Mutating an antibody Fv against a zebrafish CobW C-terminal domain

The target is the CobW C-terminal domain of zinc-regulated GTPase metalloprotein activator 1 from Danio rerio. The site is a largely helical surface of hydrophobic and acidic residues, bordered by loops.

Target sequence: TITFEVPGSVSEDLLNIFIQELLWEKTFKNKAGLPMTVIRLKGILSLQQKQKKVMLQGVHELYELEETPEFWADQEPRLNRLVFIGRNLDGEILKKEFIS

Starting Fv: VH: QVQLVQSGAEVKKPGASVKVSCKASGYTFTRKVMHWVRQAPGQGLEWMGYIYAKTGDTKYNEKFRGKATMTSDTSASTAYMELSSLRSDDTAVYYCARNTSMTFVLIYWGQGTTVTVSS VL: DIVMTQSPSTLSASVGDRVTITCKASQDIGTDLAWYQQKPGKAPKLLISDASTLQSGVPSRFSGSGSGTEFTLTISSLQPDDFATYFCQQYYSLPLTFGQGTKLEIK

Folding the sequences together gives this model.
Amino acid sequence: TITFEVPGSVSEDLLNIFIQELLWEKTFKNKAGLPMTVIRLKGILSLQQKQKKVMLQGVHELYELEETPEFWADQEPRLNRLVFIGRNLDGEILKKEFIS
Amino acid sequence: QVQLVQSGAEVKKPGASVKVSCKASGYTFTRKVMHWVRQAPGQGLEWMGYIYAKTGDTKYNEKFRGKATMTSDTSASTAYMELSSLRSDDTAVYYCARNTSMTFVLIYWGQGTTVTVSS
Amino acid sequence: DIVMTQSPSTLSASVGDRVTITCKASQDIGTDLAWYQQKPGKAPKLLISDASTLQSGVPSRFSGSGSGTEFTLTISSLQPDDFATYFCQQYYSLPLTFGQGTKLEIK
Repeated sequence: TITFEVPGSVSEDLLNIFIQELLWEKTFKNKAGLPMTVIRLKGILSLQQKQKKVMLQGVHELYELEETPEFWADQEPRLNRLVFIGRNLDGEILKKEFIS
Repeated sequence: QVQLVQSGAEVKKPGASVKVSCKASGYTFTRKVMHWVRQAPGQGLEWMGYIYAKTGDTKYNEKFRGKATMTSDTSASTAYMELSSLRSDDTAVYYCARNTSMTFVLIYWGQGTTVTVSS
Repeated sequence: DIVMTQSPSTLSASVGDRVTITCKASQDIGTDLAWYQQKPGKAPKLLISDASTLQSGVPSRFSGSGSGTEFTLTISSLQPDDFATYFCQQYYSLPLTFGQGTKLEIK
């Protein structure tokens, strides 16, 4: 299980590219050169132009993004928390790919 | 390390076209979008659009729709931008740039390609 | 389109001065604001993203602040290397738009 947090708000379009490369194309590799295989993906995200927190849920190649009822408060720091469950995962590489 | 290397300067007559290239290295070309930005002499920066290399999908600033055509060659990790029906006010430096993974902040830039259009 | 308006257009200052450049957005963009430095003949270089987050390798004398519609870039003690033109850019929505630039001249 890999978990990390990234501050700020993310573009929904760019997030979809990342998730699809991760879940569908499987183009991310660990330090040994093995493909990372994600079985379960969970997240609470701050998306640009959205005032509500967004839930990310994925199982194998299926995923969805759905607004939750909870709003970001005015003074609440915008934050993205992701949880990856799978094989050959490297959290350092995944976080680097998410933020670079 | 990420590097964007652009084709050399061009001098063109009005009415001609020009195709600028931007070769990318140091990252997976198909995983990111590539932007093009114009800077006329002594002027500010204007976003022209982007191309998503994997699909060929493009987004254009409406100001440049019909003037600029963006394409890519994934086997060569190269993006292209073609300007048609050149006019003297197309004289500018044209940059390719890549955004960060999750935002449209333009973190990596090519060295720029000067296109001069003169009669 | 979101219009970004910078002030001043030109700023003259001496080495060691504290300088501030302002960028105003035509609508609320949260903190989706970046600052770039551009020297003559060179591509822009990213200094700050998310309104206040300093890019790796950028000197700590640079700082950014603001949210919503009003943003500032501050250089706490101007150095000779800081002679350049500075641009803000919003990335809240497409089309991406830049301020017109502020040319910083060192006396």

Nothing here has been assayed, and all structures and effects on binding are computed predictions. Numbering is sequential along each chain. Antibody residues are labelled heavy-chain or light-chain, and unlabelled residues are the target's. Each trial modifies the best design so far, called the template, and is compared with it.

Trial 1 makes heavy-chain T28I and K54R with light-chain Y92D. Put simply, the Fv is predicted to stick more tightly. Heavy-chain R54 keeps the lysine's salt bridges to E21 and E25 and adds packing against E21, as suits a broad guanidinium group beside carboxylates. Heavy-chain I28 finds no lasting partner, and light-chain D92 largely lets go of Q49. Elsewhere, heavy-chain K32 gains a salt bridge to E97. The credit cannot be divided, and all three mutations enter the template.

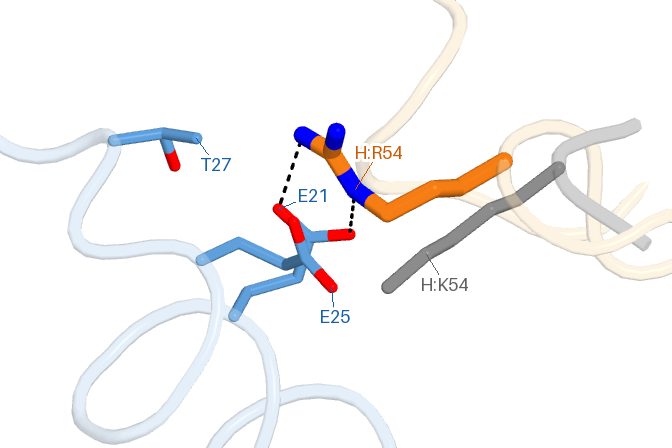
Heavy-chain K54R beside E21, E25 and T27, with the old side chain gray, the new one orange and target residues blue. Each close-up shows one of several predicted models, with close polar atoms joined by dashes; the text follows the consensus of the predictions, so the two can differ.

In trial 2, introducing heavy-chain T30L and R98N lowers the predicted affinity, so neither is kept. Heavy-chain position 30 only grazes E21 either way, and heavy-chain position 98 loses a marginal contact with S100. The cost may be indirect, since heavy-chain R31 loses its packing and hydrogen bonds with T27.

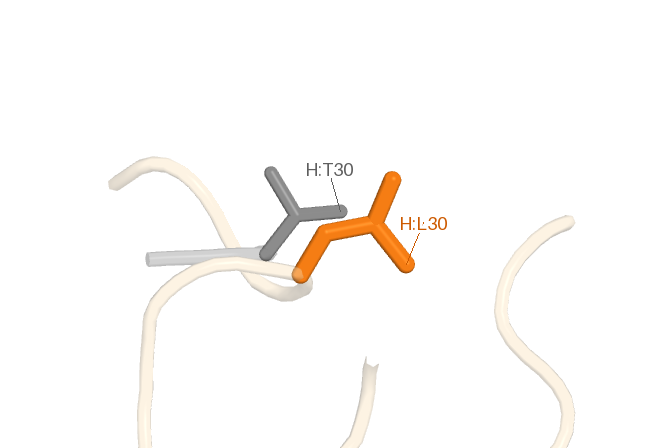
Heavy-chain T30L, with no target residue near enough to draw.

Trial 3, heavy-chain R31K with light-chain D92N, is modelled to bind much like the template, which stays. Like the arginine, the lysine lies against E21, T27 and F28 and pairs with E97, so either long cation seems to serve. Light-chain N92 gains a backbone hydrogen bond to Q49, while heavy-chain K32 loses its salt bridge.

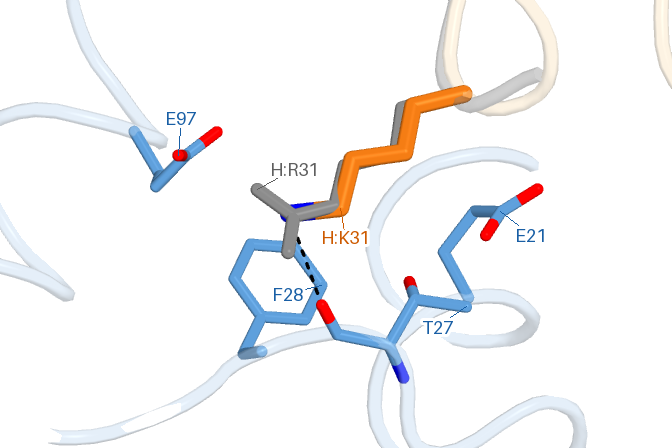
Heavy-chain R31K among E21, T27, F28 and E97.

Upon heavy-chain V33W and light-chain S93Q, in trial 4, the complex is expected to form far less readily, and both are dropped. The tryptophan reaches I17 as well as the valine's partner L14, but heavy-chain R31 stops packing against T27 and F28, and light-chain Q93 only brushes Q49, where the serine sat snugly. Perhaps the indole is too bulky to fit without shifting its loop.

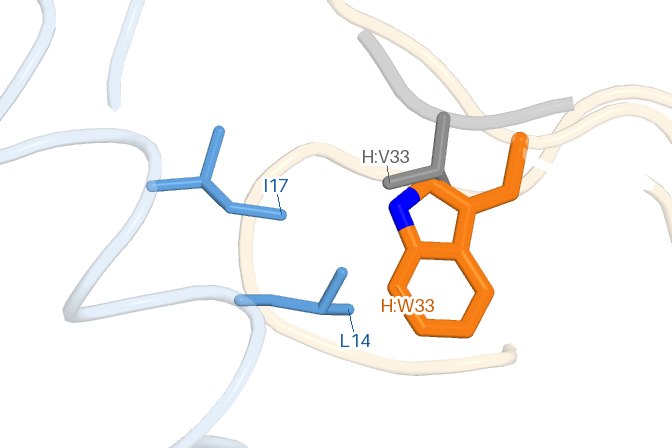
Heavy-chain V33W beside L14 and I17.

Trial 5 combines heavy-chain K32H and Y52Q with light-chain S93T. Computed affinity stands about level with that of the template, which is retained. The histidine gives up the salt bridge to E97, and the glutamine stays against I17 but lacks the tyrosine's hydrogen bond to E21. New hydrogen bonds, from light-chain T93 to Q49 and heavy-chain T30 to E21, may compensate.

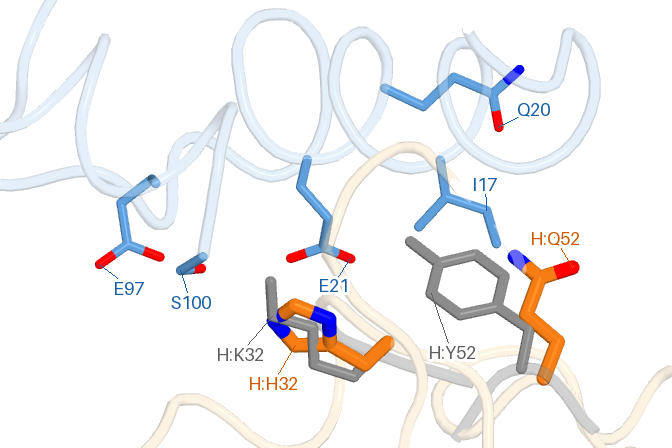
Heavy-chain Y52Q and K32H with I17, Q20, E21, E97 and S100.

Trial 6 brings heavy-chain R54K, K59H and R98I. According to the prediction, the Fv is no better or worse at holding the target, and the template stands. Heavy-chain K54 still pairs with E21 and E25, whereas the histidine loses a salt bridge to D13 and the isoleucine loses a faint contact with S100. The D13 pairing thus looks dispensable, though new contacts from heavy-chain K32 and T100 to S100 could mask a cost.

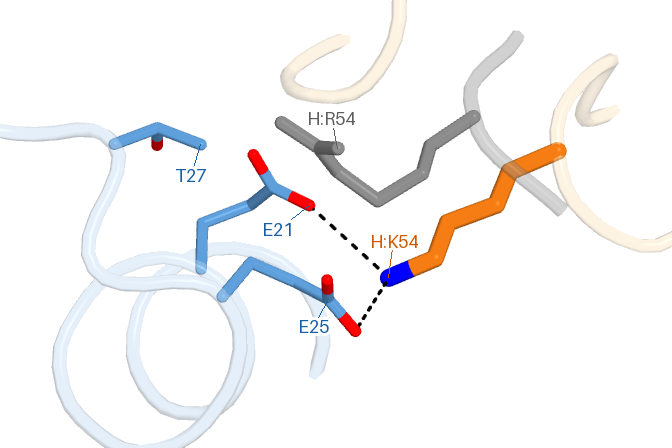
Heavy-chain R54K beside E21, E25 and T27.

Trial 7 makes heavy-chain R31G and S101V, and the Fv is predicted to stick about as before, so neither is adopted. Glycine gives up the arginine's whole network with T27, F28 and E97, but heavy-chain I28 and R54 now engage T27, which may cover the loss. The valine keeps the serine's main-chain hydrogen bond to S100. A residue rich in contacts can evidently be replaceable.

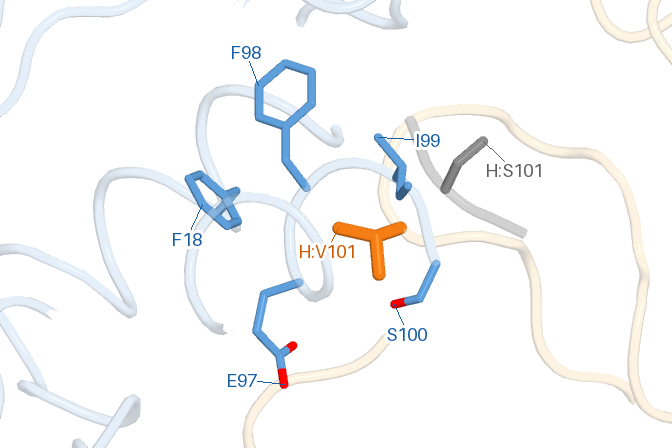
Heavy-chain S101V with F18, E97, F98, I99 and S100.

In trial 8, introducing heavy-chain R54K and S101A with light-chain D92Y lowers the modelled affinity, and the template is unchanged. The lysine retains its glutamate partners, the alanine keeps the main-chain bond to S100, and the tyrosine regains Q49. These local contacts do not explain the decline. Losses elsewhere include the salt bridge from heavy-chain K32 to E97, but that also disappears in trials with level outcomes.

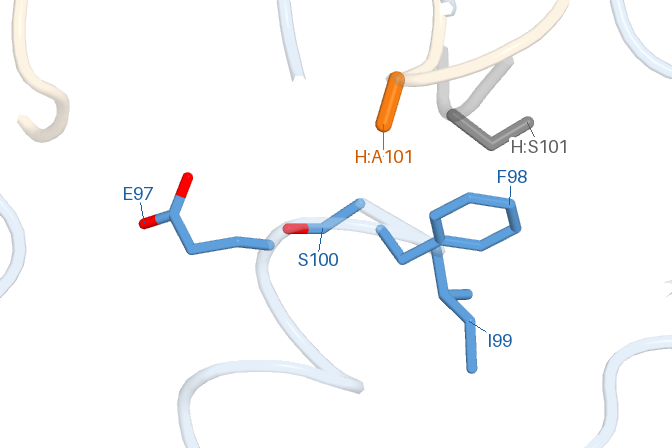
Heavy-chain S101A beside E97, F98, I99 and S100.

Trial 9, heavy-chain K32L, S101F and F104M, is predicted to bind far more loosely and is discarded. Leucine cannot pair with E97, and methionine keeps L14 but loses the ring's contact with S11. The new phenylalanine reaches F18 and F28, while neighbouring heavy-chain M102 comes away from L14 and F18. One reading is that the ring competes with its neighbour for the same hydrophobic surface.

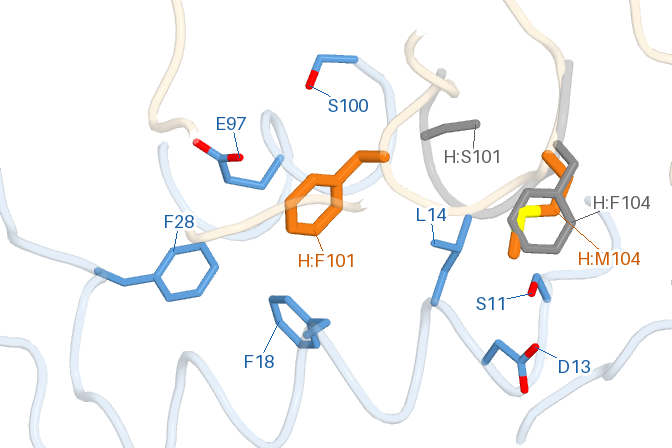
Heavy-chain S101F and F104M with target residues including S11, L14, F18 and F28.

Upon heavy-chain R31W and M102Y with light-chain Y91Q, in trial 10, the modelled complex forms far less readily, and none is kept. Heavy-chain M102 nestles among V10, L14, L15, F18 and F98; the tyrosine leaves L14, L15 and F18 for V6 and I99, suggesting that a rigid ring fits this patch poorly. The tryptophan preserves the arginine's packing but forfeits its salt bridge to E97, and the glutamine adds a hydrogen bond to Q48.

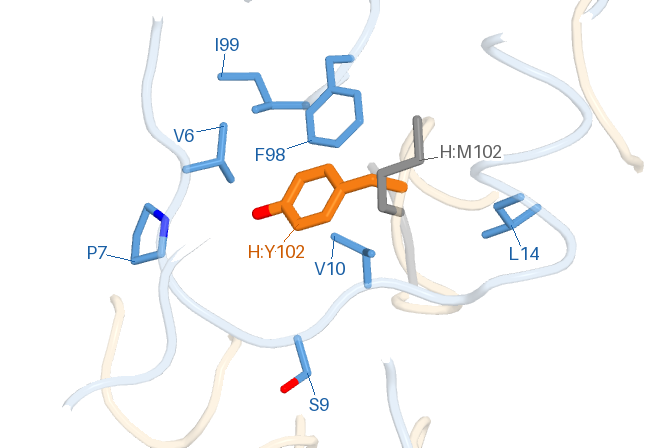
Heavy-chain M102Y with target residues including V6, V10, L14, F98 and I99.

Trial 11 makes heavy-chain T30A, R31A and M102V. Predicted affinity stands above that of the template, and all three are carried forward. Valine keeps the methionine's contacts except L14, including the main-chain bond to S11, and a short branched side chain may lose less freedom on binding. Heavy-chain A30 remains peripheral and heavy-chain A31 rests only on E21, while heavy-chain I28 settles against T27 and heavy-chain R98 bonds to the S100 backbone. No single mutation can be credited.

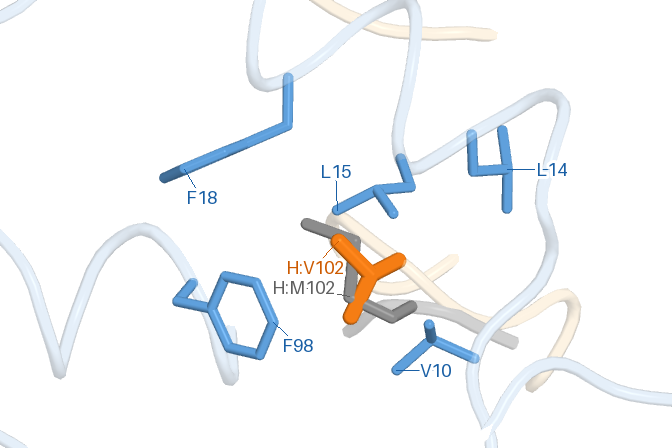
Heavy-chain M102V among V10, L14, L15, F18 and F98.

Trial 12 brings heavy-chain N99V, S101F and F104V. According to the prediction, the Fv becomes far worse at holding the target, so the template stays. The complex cannot be placed reliably, leaving only the old contacts to interpret. Heavy-chain N99 and F104 both lie against L14, and heavy-chain S101 bonds to the backbone of E97 and S100, so the mutations may undermine both flanks of the CDR-H3 tip.

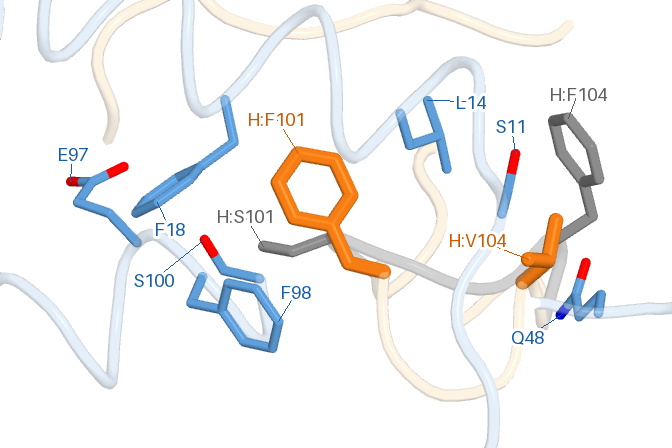
Heavy-chain S101F and F104V, with the template laid onto the new pose, near residues including S11, L14, F18 and F98.

Trial 13 makes heavy-chain K32R and F104Y. In short, the Fv is expected to stick more tightly, and both join the template. Arginine keeps the salt bridge to E97 and adds hydrogen bonds to the backbone of E97 and S100, as its spread of donors allows. Tyrosine covers S11 and L14 as phenylalanine does. The arginine shows the clearer change in contacts, but neither mutation is tested alone.

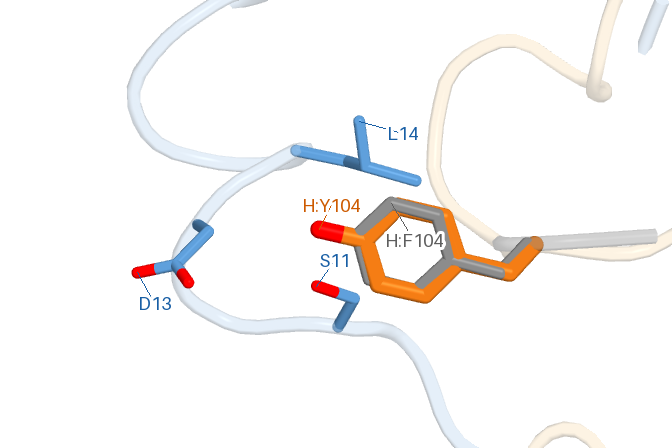
Heavy-chain F104Y beside S11, D13 and L14.

In trial 14, introducing heavy-chain R54N, N99F and S101I sharply lowers the computed affinity, and they are dropped. The pose is too uncertain to assign new contacts. A short, neutral asparagine cannot reproduce the salt bridges to E21 and E25, and the larger CDR-H3 side chains may crowd L14 and F98, against which their predecessors sit.

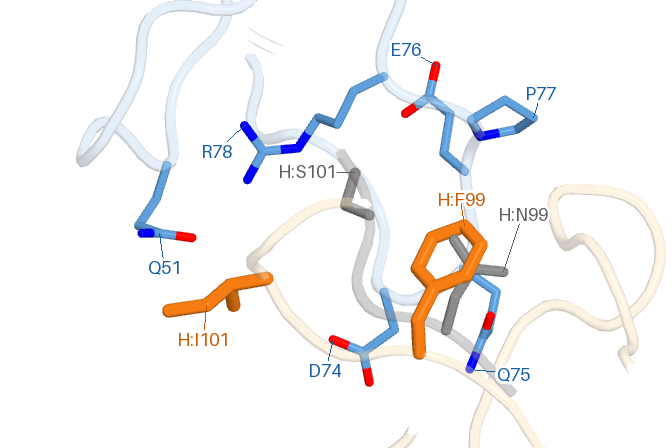
Heavy-chain S101I and N99F, with the template laid onto the new pose, near Q51 and D74 to R78.

Trial 15, heavy-chain R98M, N99D and T100N, is modelled to bind much more loosely and is set aside. Again no dependable geometry emerges. In the template, heavy-chain R98 bonds to the S100 backbone, heavy-chain N99 rests on L14, and heavy-chain T100 only skims the surface. Removing a positive charge and placing a negative one beside a leucine, on an already acidic site, is plausibly costly.

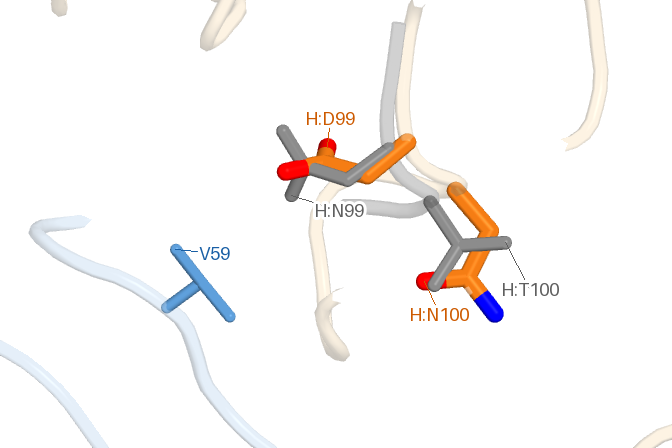
Heavy-chain N99D and T100N, with the template laid onto the new pose, near V59.

Upon heavy-chain I28Q with light-chain Y91N and D92N, in trial 16, the complex is predicted to form about as readily, and the template remains. Glutamine lies against T27 as isoleucine does, and light-chain N91 adds a hydrogen bond to Q48. Both light-chain positions still hold Q48 and Q49 through their backbones, which may be why these side chains can be exchanged.

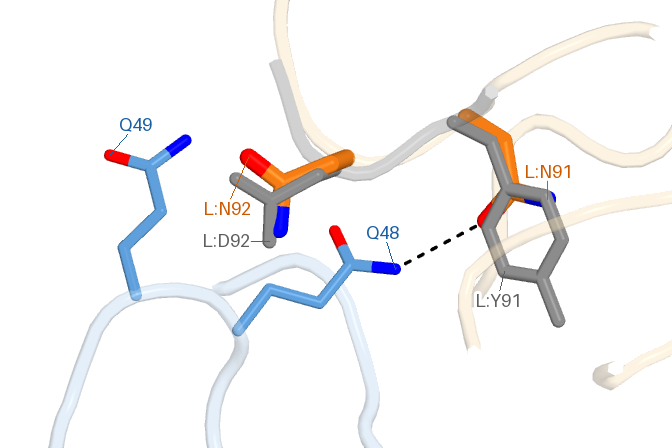
Light-chain D92N and Y91N beside Q48 and Q49.

Trial 17 combines heavy-chain R54K and V102Q with light-chain D92Y. Predicted affinity stands roughly level with that of the template, so none is adopted. Glutamine loses F18 but keeps V10, L15, F98 and the main-chain bond to S11, so a flexible polar residue seems tolerable here. Lysine preserves the salt bridges without the hydrogen bond to T27, and tyrosine adds packing against Q49. These last two mutations also occur in trial 8, casting suspicion on heavy-chain S101A there, although the backgrounds differ.

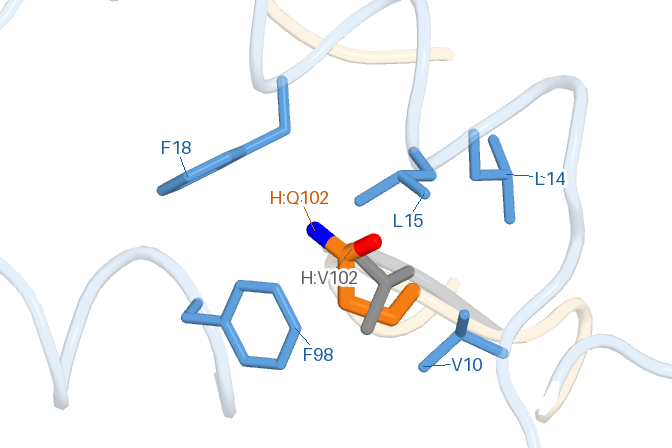
Heavy-chain V102Q among V10, L14, L15, F18 and F98.

The best design overall comes from trial 13. It carries heavy-chain T28I, T30A, R31A, K32R, K54R, M102V and F104Y with light-chain Y92D, and is predicted to bind far better than the starting Fv, through a confidently modelled interface.

Final Fv: VH: QVQLVQSGAEVKKPGASVKVSCKASGYIFAARVMHWVRQAPGQGLEWMGYIYARTGDTKYNEKFRGKATMTSDTSASTAYMELSSLRSDDTAVYYCARNTSVTYVLIYWGQGTTVTVSS VL: DIVMTQSPSTLSASVGDRVTITCKASQDIGTDLAWYQQKPGKAPKLLISDASTLQSGVPSRFSGSGSGTEFTLTISSLQPDDFATYFCQQYDSLPLTFGQGTKLEIK

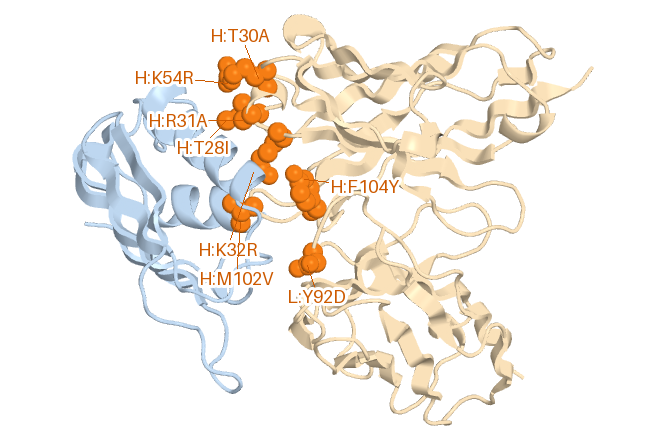
The final complex, with the target pale blue, the Fv pale orange and side chains that differ from the start as orange spheres.

The predictions favor a compact CDR-H3 tip on the hydrophobic patch of V10, L15, F18 and F98, held by main-chain hydrogen bonds to S11 and S100. That means serine at heavy-chain 101 and valine at heavy-chain 102, flanked by heavy-chain N99 and an aromatic heavy-chain 104 against L14. Around this centre they favor positive side chains facing the glutamates, with arginine at heavy-chain 32 for E97 and arginine or lysine at heavy-chain 54 for E21 and E25. Heavy-chain 31 can be small, and light-chain 91 and 92, which bind mainly through their backbones, allow some variety.

The changes to avoid, each seen only alongside other mutations, are aromatic rings at heavy-chain 33, 101 or 102, loss of the ring at heavy-chain 104, and replacement of heavy-chain N99. Every design with one of these is predicted to bind far more weakly than its template.